# A nanobody against a NIL domain-containing protein

The surface covered here is a mostly helical patch, edged by a strand and a loop, on a NIL domain-containing protein from Desulfurellales. It mixes charged, polar and aromatic side chains.

Target sequence: MISKKIVLRFPKDIADKPLISDICKKYDLTFNIMKANIFPRKEGVLTLEISGEDKAFYKGIDYLKQNGVELTFVEESIKRNEEKCYHCGFCVAVCPTQALTINDRKTMRVDLYKDRCIACGYCVKVCPVKAMNLENEI

Starting nanobody (VHH): QVQLVESGGGLVQPGGSLRLSCVDSRSLVSTYGANWYRQAPGKERELVAALYVVGVTDYADSVKGRFTISRDNAKNTVYLQMRDLKPEDTAVYYCNLEDYVRDERTPWGQGTQVTVSS

Predicted complex (target, then binder):
Amino acid sequence: MISKKIVLRFPKDIADKPLISDICKKYDLTFNIMKANIFPRKEGVLTLEISGEDKAFYKGIDYLKQNGVELTFVEESIKRNEEKCYHCGFCVAVCPTQALTINDRKTMRVDLYKDRCIACGYCVKVCPVKAMNLENEI
Amino acid sequence: QVQLVESGGGLVQPGGSLRLSCVDSRSLVSTYGANWYRQAPGKERELVAALYVVGVTDYADSVKGRFTISRDNAKNTVYLQMRDLKPEDTAVYYCNLEDYVRDERTPWGQGTQVTVSS
Repeated sequence: MISKKIVLRFPKDIADKPLISDICKKYDLTFNIMKANIFPRKEGVLTLEISGEDKAFYKGIDYLKQNGVELTFVEESIKRNEEKCYHCGFCVAVCPTQALTINDRKTMRVDLYKDRCIACGYCVKVCPVKAMNLENEI
Repeated sequence: QVQLVESGGGLVQPGGSLRLSCVDSRSLVSTYGANWYRQAPGKERELVAALYVVGVTDYADSVKGRFTISRDNAKNTVYLQMRDLKPEDTAVYYCNLEDYVRDERTPWGQGTQVTVSS
């Protein structure tokens, strides 16, 4: 059993195909919507948490990719430049999932839990030293 | 349909290494999932390694840590790097490409023989 958060980009020529329904039916996968950004005549962007059996999961991901969906695993995309970060905590205030949080109030060190990230990008915008980055694959 | 050509097999001593190649003349290596199978005499063909389009790999338990699947899209080639070879790895090795949208696989080629003699 595997569960991963994935950013899916649907070019406009495939945006009306039922690809998410297809992988659920074909591979017995389930999903939760973390974020959706859909506009007329533009590519659709979804962030989903997709779950299922390990082999079935990757077959479903390949099905999406082979249909032209561009995808990025969120955990691989969120990065912090440890040399720049001075643990100011601005990102903690805006992180909706506690992927960035302070656990030890004596040190005030900001911890990053990549598995909690949903690729919202708020931490990138607020970081005063630009230590936070979201890398996307096309 | 695409014809794949396997090569790189041979006779090797236990503990040795070989790298198998699978060349796709129609440039489909980057588009589909890639698989290596093997078939020992009198046995069914079994999946050895899979490389998904997104770059994730999966291996049979008997070869984990010893075999590595990879591809070079510029050369239209899929590789199987085999290390620490054992007599039980003796088989004909086959590759194919898998289209998950159409539920199709490329036809089997001739394969390449790997023999590990003690």

Residues are numbered sequentially along each chain, with no antibody numbering scheme. All structures and outcomes are computed predictions, and none is measured. Each candidate is built on the best design so far, called the template, and compared with it. The starting nanobody has no reliably modelled position on the target.

## The CDR1 and CDR2 loops

Judged against the starting template, Gly33→Leu in CDR1 confers diminished predicted binding. Neither version settles convincingly on the target, so contacts cannot explain the result.

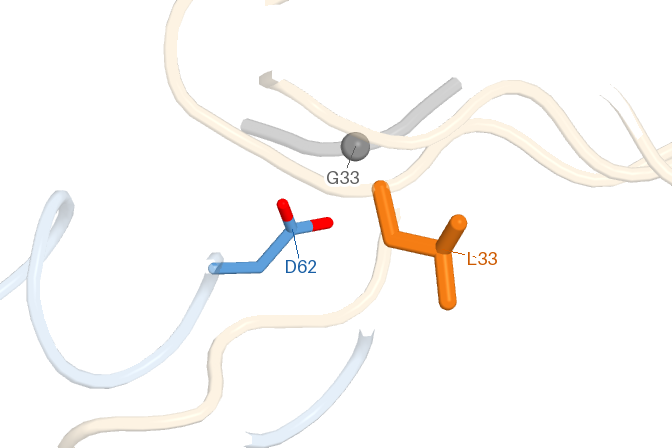
Gly33→Leu beside target Asp62, with the old side chain in gray, the new one in orange and target residues in blue. Only one of the repeated predictions is pictured each time, with dashes for its possible hydrogen bonds; some don't hold up in repeat predictions, and the text doesn't count them.

Gly33→His/Tyr52→Arg weakens predicted binding. The binder's placement stays uncertain, and the effects of the CDR1 and CDR2 changes cannot be separated.

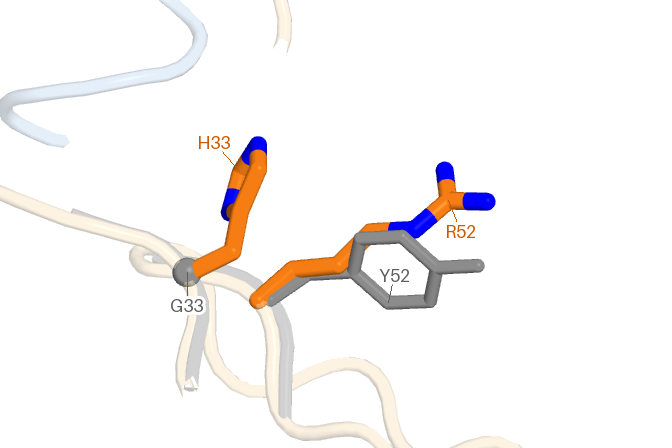
Gly33→His/Tyr52→Arg, with the old binder laid onto the new pose and no target residue close enough to draw.

Once Val53→Ile is introduced in CDR2, the nanobody becomes a tighter binder in the prediction. A credible pose emerges, in which Ile53 rests against target Asp62, Lys65 and Gln66 and its backbone hydrogen-bonds to Asp62. Even charged and polar side chains have hydrocarbon stems, and the extra carbon of isoleucine may help cover them. This candidate becomes the template.

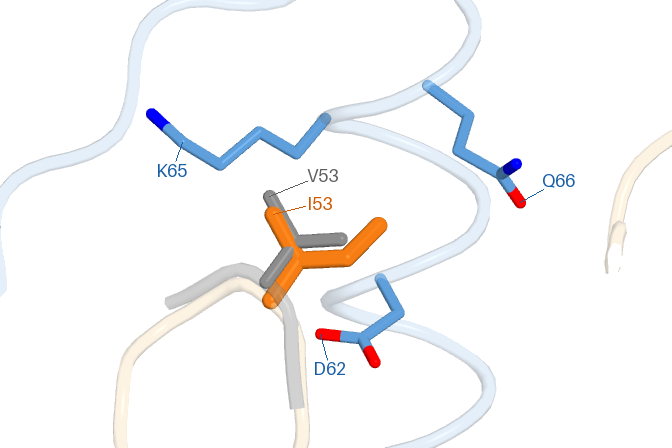
Val53→Ile with target Asp62, Lys65 and Gln66.

Relative to this template, Tyr32→Asn in CDR1 confers essentially no change in predicted binding. The tyrosine lies against target Gln66, which the shorter asparagine only grazes, while the backbone of binder Val101 gains a hydrogen bond to that glutamine. The ring seems dispensable, or its loss is offset. The template keeps Tyr32.

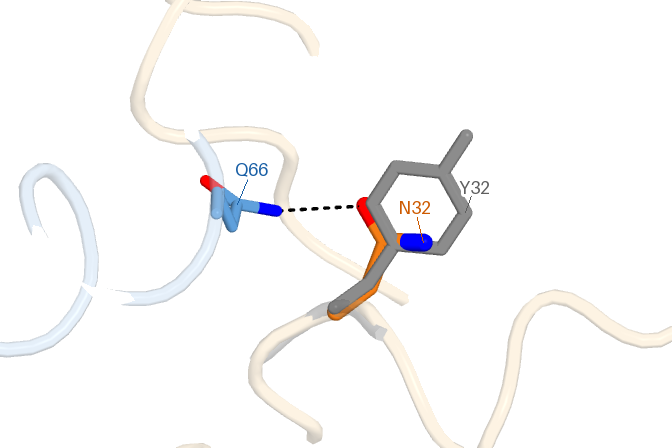
Tyr32→Asn with target Gln66.

Tyr52→Val greatly weakens predicted binding. In the template, this CDR2 ring leans on target Tyr58 and Asp62; with valine, the complex has no dependable pose. A short, branched side chain probably cannot replace the broad face of the ring.

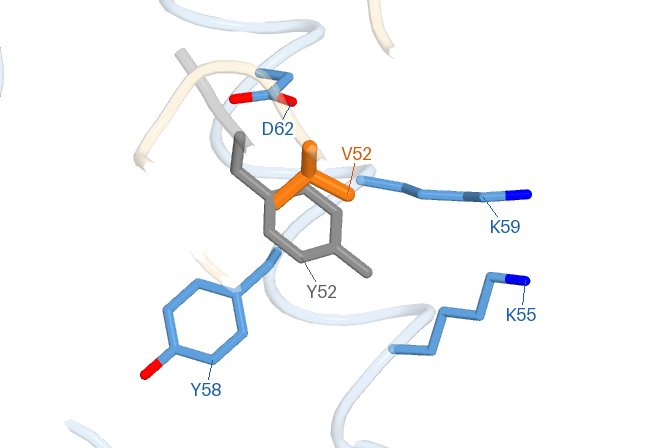
Tyr52→Val with target Lys55, Tyr58, Lys59 and Asp62.

With Gly33→Gln/Asp58→Val, the nanobody is expected to be a much weaker binder. In the template, Gly33 just brushes target Asp62, and Asp58 in CDR2 forms a salt bridge with target Lys55. The candidate has no trustworthy placement. Crowding at position 33 and loss of the charge pair are both plausible causes.

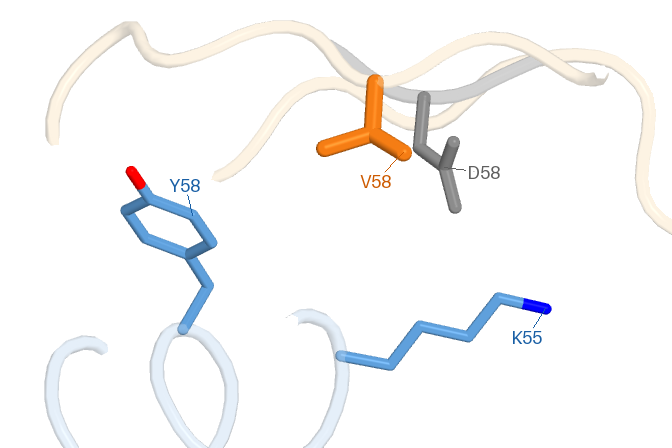
Asp58→Val with target Lys55 and Tyr58.

## CDR3 and the neighboring loops

Set against the template, Tyr100→Ser in CDR3 confers about the same predicted binding. The tyrosine spreads across target Lys59, Asp62, Tyr63 and Gln66. Serine keeps only the contact with Tyr63 and the backbone hydrogen bond to Gln66, and binder Val54 loses its backbone bond to Asp62. The ring apparently contributes little overall, a reminder that touching the target need not stabilize a complex. Tyr100 stays in the template.

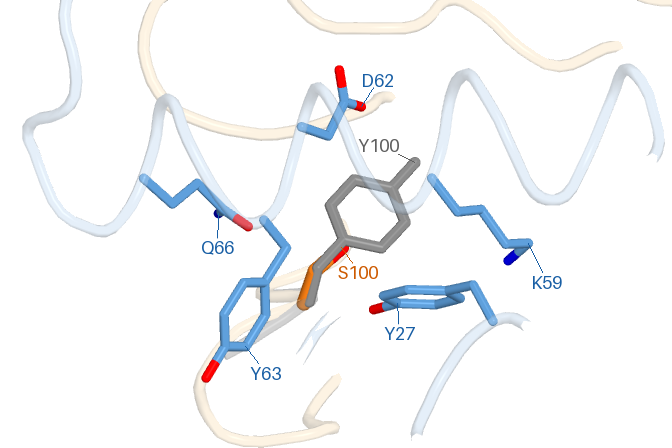
Tyr100→Ser with target Tyr27, Lys59, Asp62, Tyr63 and Gln66.

Tyr52→Arg, this time alone, sharply weakens predicted binding. The ring's contacts with target Tyr58 and Asp62 give way to an unresolved pose. Arginine is large and could in principle pair with the aspartate, yet it fares poorly, as valine does. This suggests a need for aromatic shape beyond mere bulk.

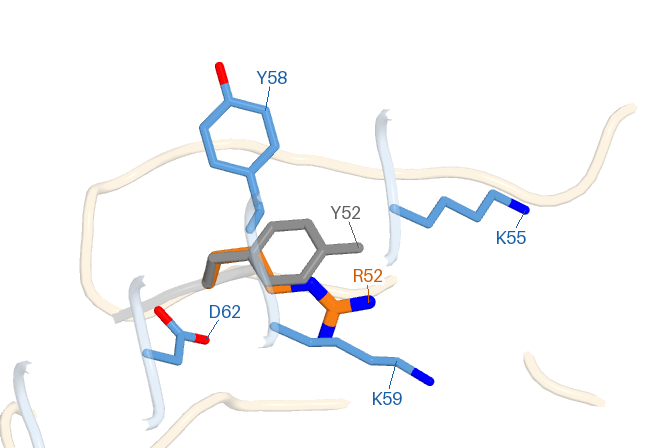
Tyr52→Arg with target Lys55, Tyr58, Lys59 and Asp62.

Once Val54→Leu/Tyr100→Phe is introduced, the nanobody becomes a far weaker binder in the model. The template's Val54, in CDR2, nestles against target Ile61 and Ile138 and hydrogen-bonds through its backbone to Asp62. Neither its contacts nor those of Tyr100 can be followed in the poorly defined new complex. The tolerance of serine at position 100 casts some suspicion on the leucine, but neither change is tested alone.

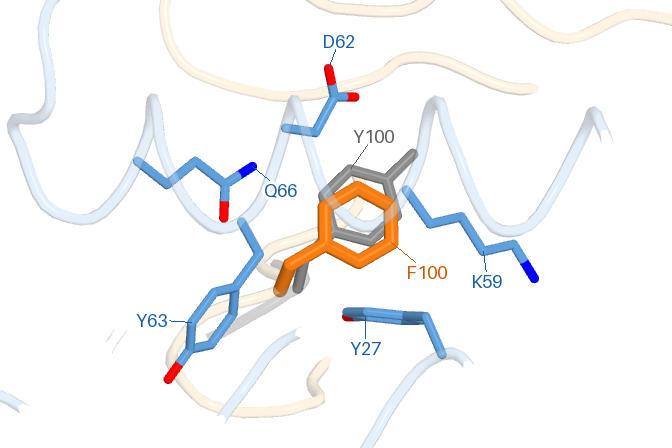
Tyr100→Phe with target Tyr27, Lys59, Asp62, Tyr63 and Gln66.

Compared with the template, Ile53→Tyr/Asp58→Gln confers diminished predicted binding, and the pose becomes unreliable. A bulky ring replaces the isoleucine lying on target Asp62, Lys65 and Gln66, and a neutral amide replaces the charged partner of target Lys55. Either could be responsible.

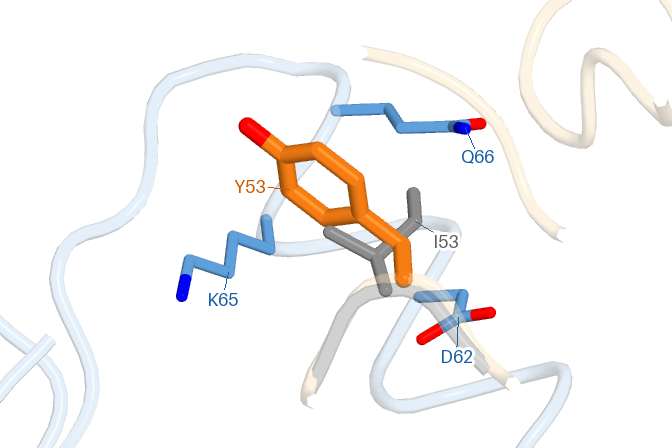
Ile53→Tyr with target Asp62, Lys65 and Gln66.

Thr31→Asn/Glu104→Arg leaves predicted binding about unchanged. In CDR1, Thr31 only skims target Gln66, whereas Asn31 makes a backbone hydrogen bond to it, as binder Val101 now does too. Position 104 in CDR3 has no lasting target contact with either charge. The added bonds bring no evident net gain, and neither change is kept.

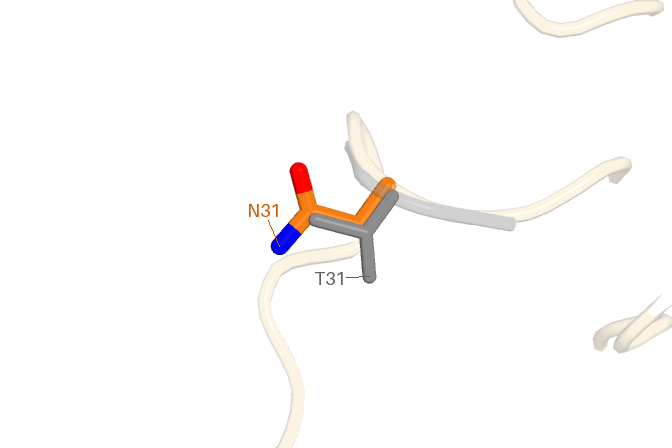
Thr31→Asn, with no target residue close enough to draw.

With Tyr52→Asn/Tyr100→Trp, the nanobody becomes a much weaker predicted binder. Both tyrosines lie along the target helix around Asp62 in the template, and the candidate finds no convincing pose. Losing the ring at position 52 could be enough, given the valine and arginine results, so this says little about tryptophan at position 100.

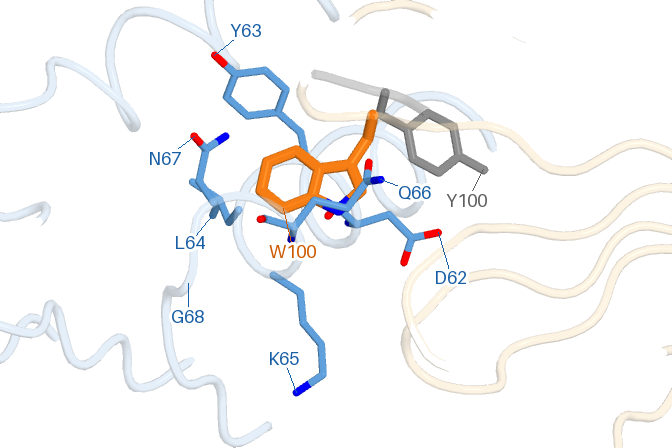
Tyr100→Trp, with the variant laid onto the earlier design's pose, beside target residues Asp62 through Gly68.

## CDR1 opposite target Asp62

Judged against the template, which still differs from the start only by Ile53, Gly33→Pro confers improved predicted binding. Proline sits against target Asp62, which glycine scarcely reaches. Elsewhere, binder Val54 gains contact with target Phe73 but loses its backbone bond to Asp62, and binder Glu98 gains a backbone hydrogen bond to target Gln66. Binder Arg105 also no longer lies near the like-charged target Lys59.

Proline may fill a small gap while stiffening the loop, although the other shifts could matter too. Leucine's poorer showing here, on the starting design, suggests that adding nonpolar bulk is not sufficient. Pro33 joins the template.

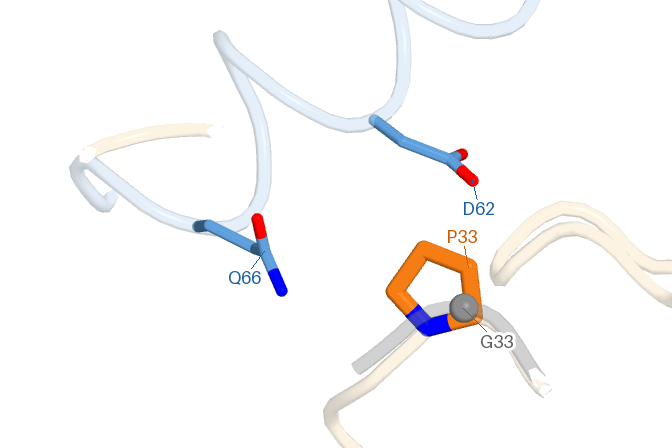
Gly33→Pro with target Asp62 and Gln66.

Pro33→Ser weakens predicted binding. Serine trades proline's close fit for a hydrogen bond to target Asp62. Binder Tyr100 also gains contact with target Gln66, and the Val101 backbone bonds to it. The added contacts do not explain the decline, but proline's shape or rigidity may be worth more than a polar bond that must compete with water.

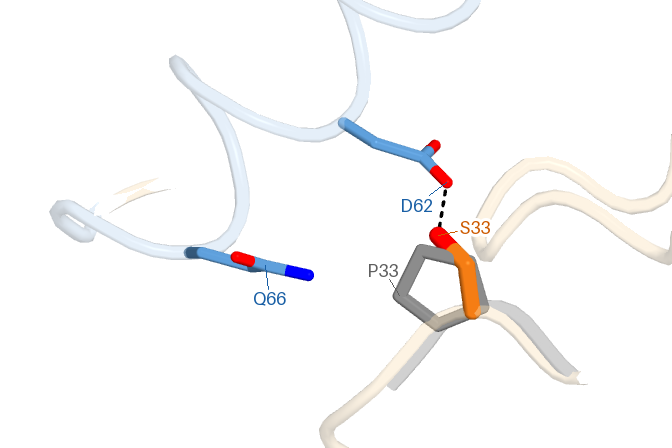
Pro33→Ser with target Asp62 and Gln66.

## The helix around target Lys55 and Lys59

Once the binder's Asp58→Tyr is introduced, the nanobody becomes a weaker binder in the prediction. Both side chains touch target Lys55, but only aspartate forms a salt bridge with it. Because this change stands alone, it gives the clearest evidence that the negative charge is useful. That reading also fits the paired candidates carrying valine or glutamine here.

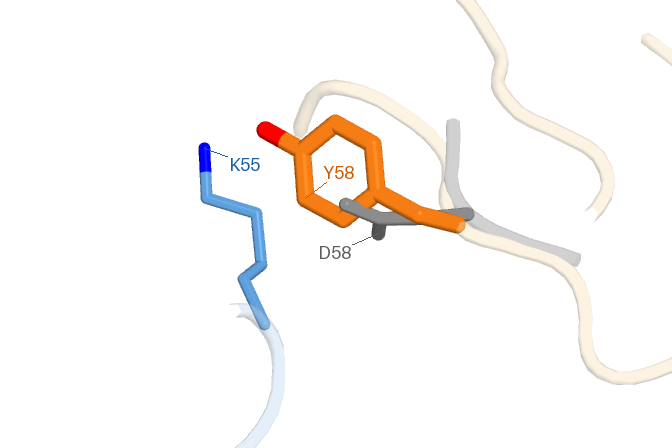
Binder Asp58→Tyr with target Lys55.

Relative to the template, Tyr52→Phe/Tyr100→Arg confers greatly improved predicted binding. Phe52 lies against target Tyr58, Lys59 and Asp62, just as the template's tyrosine does, so the hydroxyl appears unnecessary. Arg100 preserves its predecessor's contacts with target Lys59, Asp62 and Tyr63 and the backbone bond to Gln66, and adds a salt bridge to Asp62. Binder Val101 also reaches target Asn67.

The new charge pair is an appealing explanation, even though it brings the arginine near the positive target Lys59. Neither change is isolated, however, so the credit belongs to the pair, and both are kept.

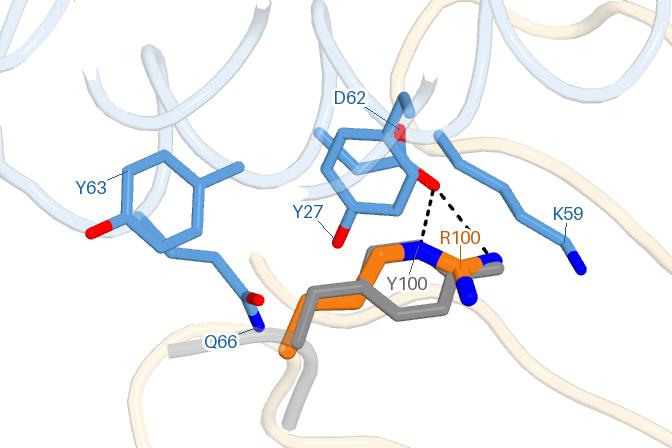
Tyr100→Arg with target Tyr27, Lys59, Asp62, Tyr63 and Gln66.

## The interface as a whole

The best design carries Gly33→Pro/Tyr52→Phe/Val53→Ile/Tyr100→Arg. It is predicted to bind far better than the start, with moderate confidence in the modelled interface.

Final sequence: QVQLVESGGGLVQPGGSLRLSCVDSRSLVSTYPANWYRQAPGKERELVAALFIVGVTDYADSVKGRFTISRDNAKNTVYLQMRDLKPEDTAVYYCNLEDRVRDERTPWGQGTQVTVSS

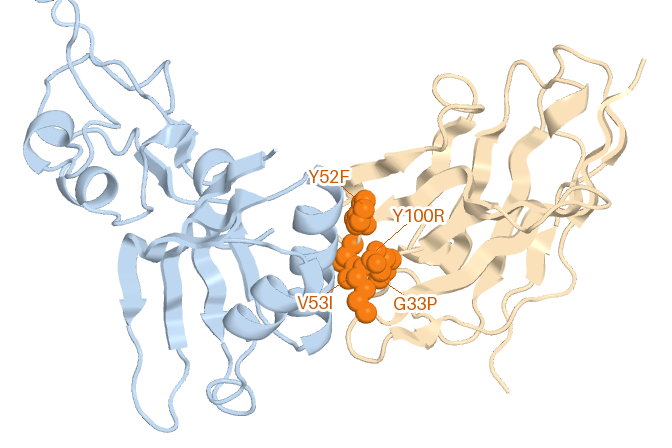
The whole final complex, with the target in pale blue, the binder in pale orange and side chains that differ from the start as orange spheres.

The predictions favor a binder that surrounds target Asp62 and follows its helix in both directions. In CDR2 they favor an aromatic ring at position 52 against target Tyr58 and Lys59, isoleucine at 53 against Asp62 and Lys65, and aspartate at 58 opposite Lys55. Binder Val54 and Val56 add nonpolar cover over target Tyr58, with Val54 also reaching Lys65 and Phe73.

In CDR1 the preference is for compact, rigid proline at position 33. In CDR3 it is for arginine at 100, at least in combination with Phe52. Target Gln66 hydrogen-bonds to the backbones of binder Thr31, Glu98 and Arg100. At the edge, binder Val101 covers target Tyr63 and Asn67, and binder Asp103 pairs with target Lys26, though neither position is varied. Binder positions 31, 32 and 104 appear tolerant of the substitutions tried.

The predictions disfavor removing the ring at binder position 52, neutralizing position 58, and placing leucine or serine at 33. Larger side chains at 53 and 54 deserve caution, although they are tested only alongside other changes. An extra hydrogen bond is not enough by itself: the modelled gains on this surface go with close fit along the helix and well-placed opposite charges.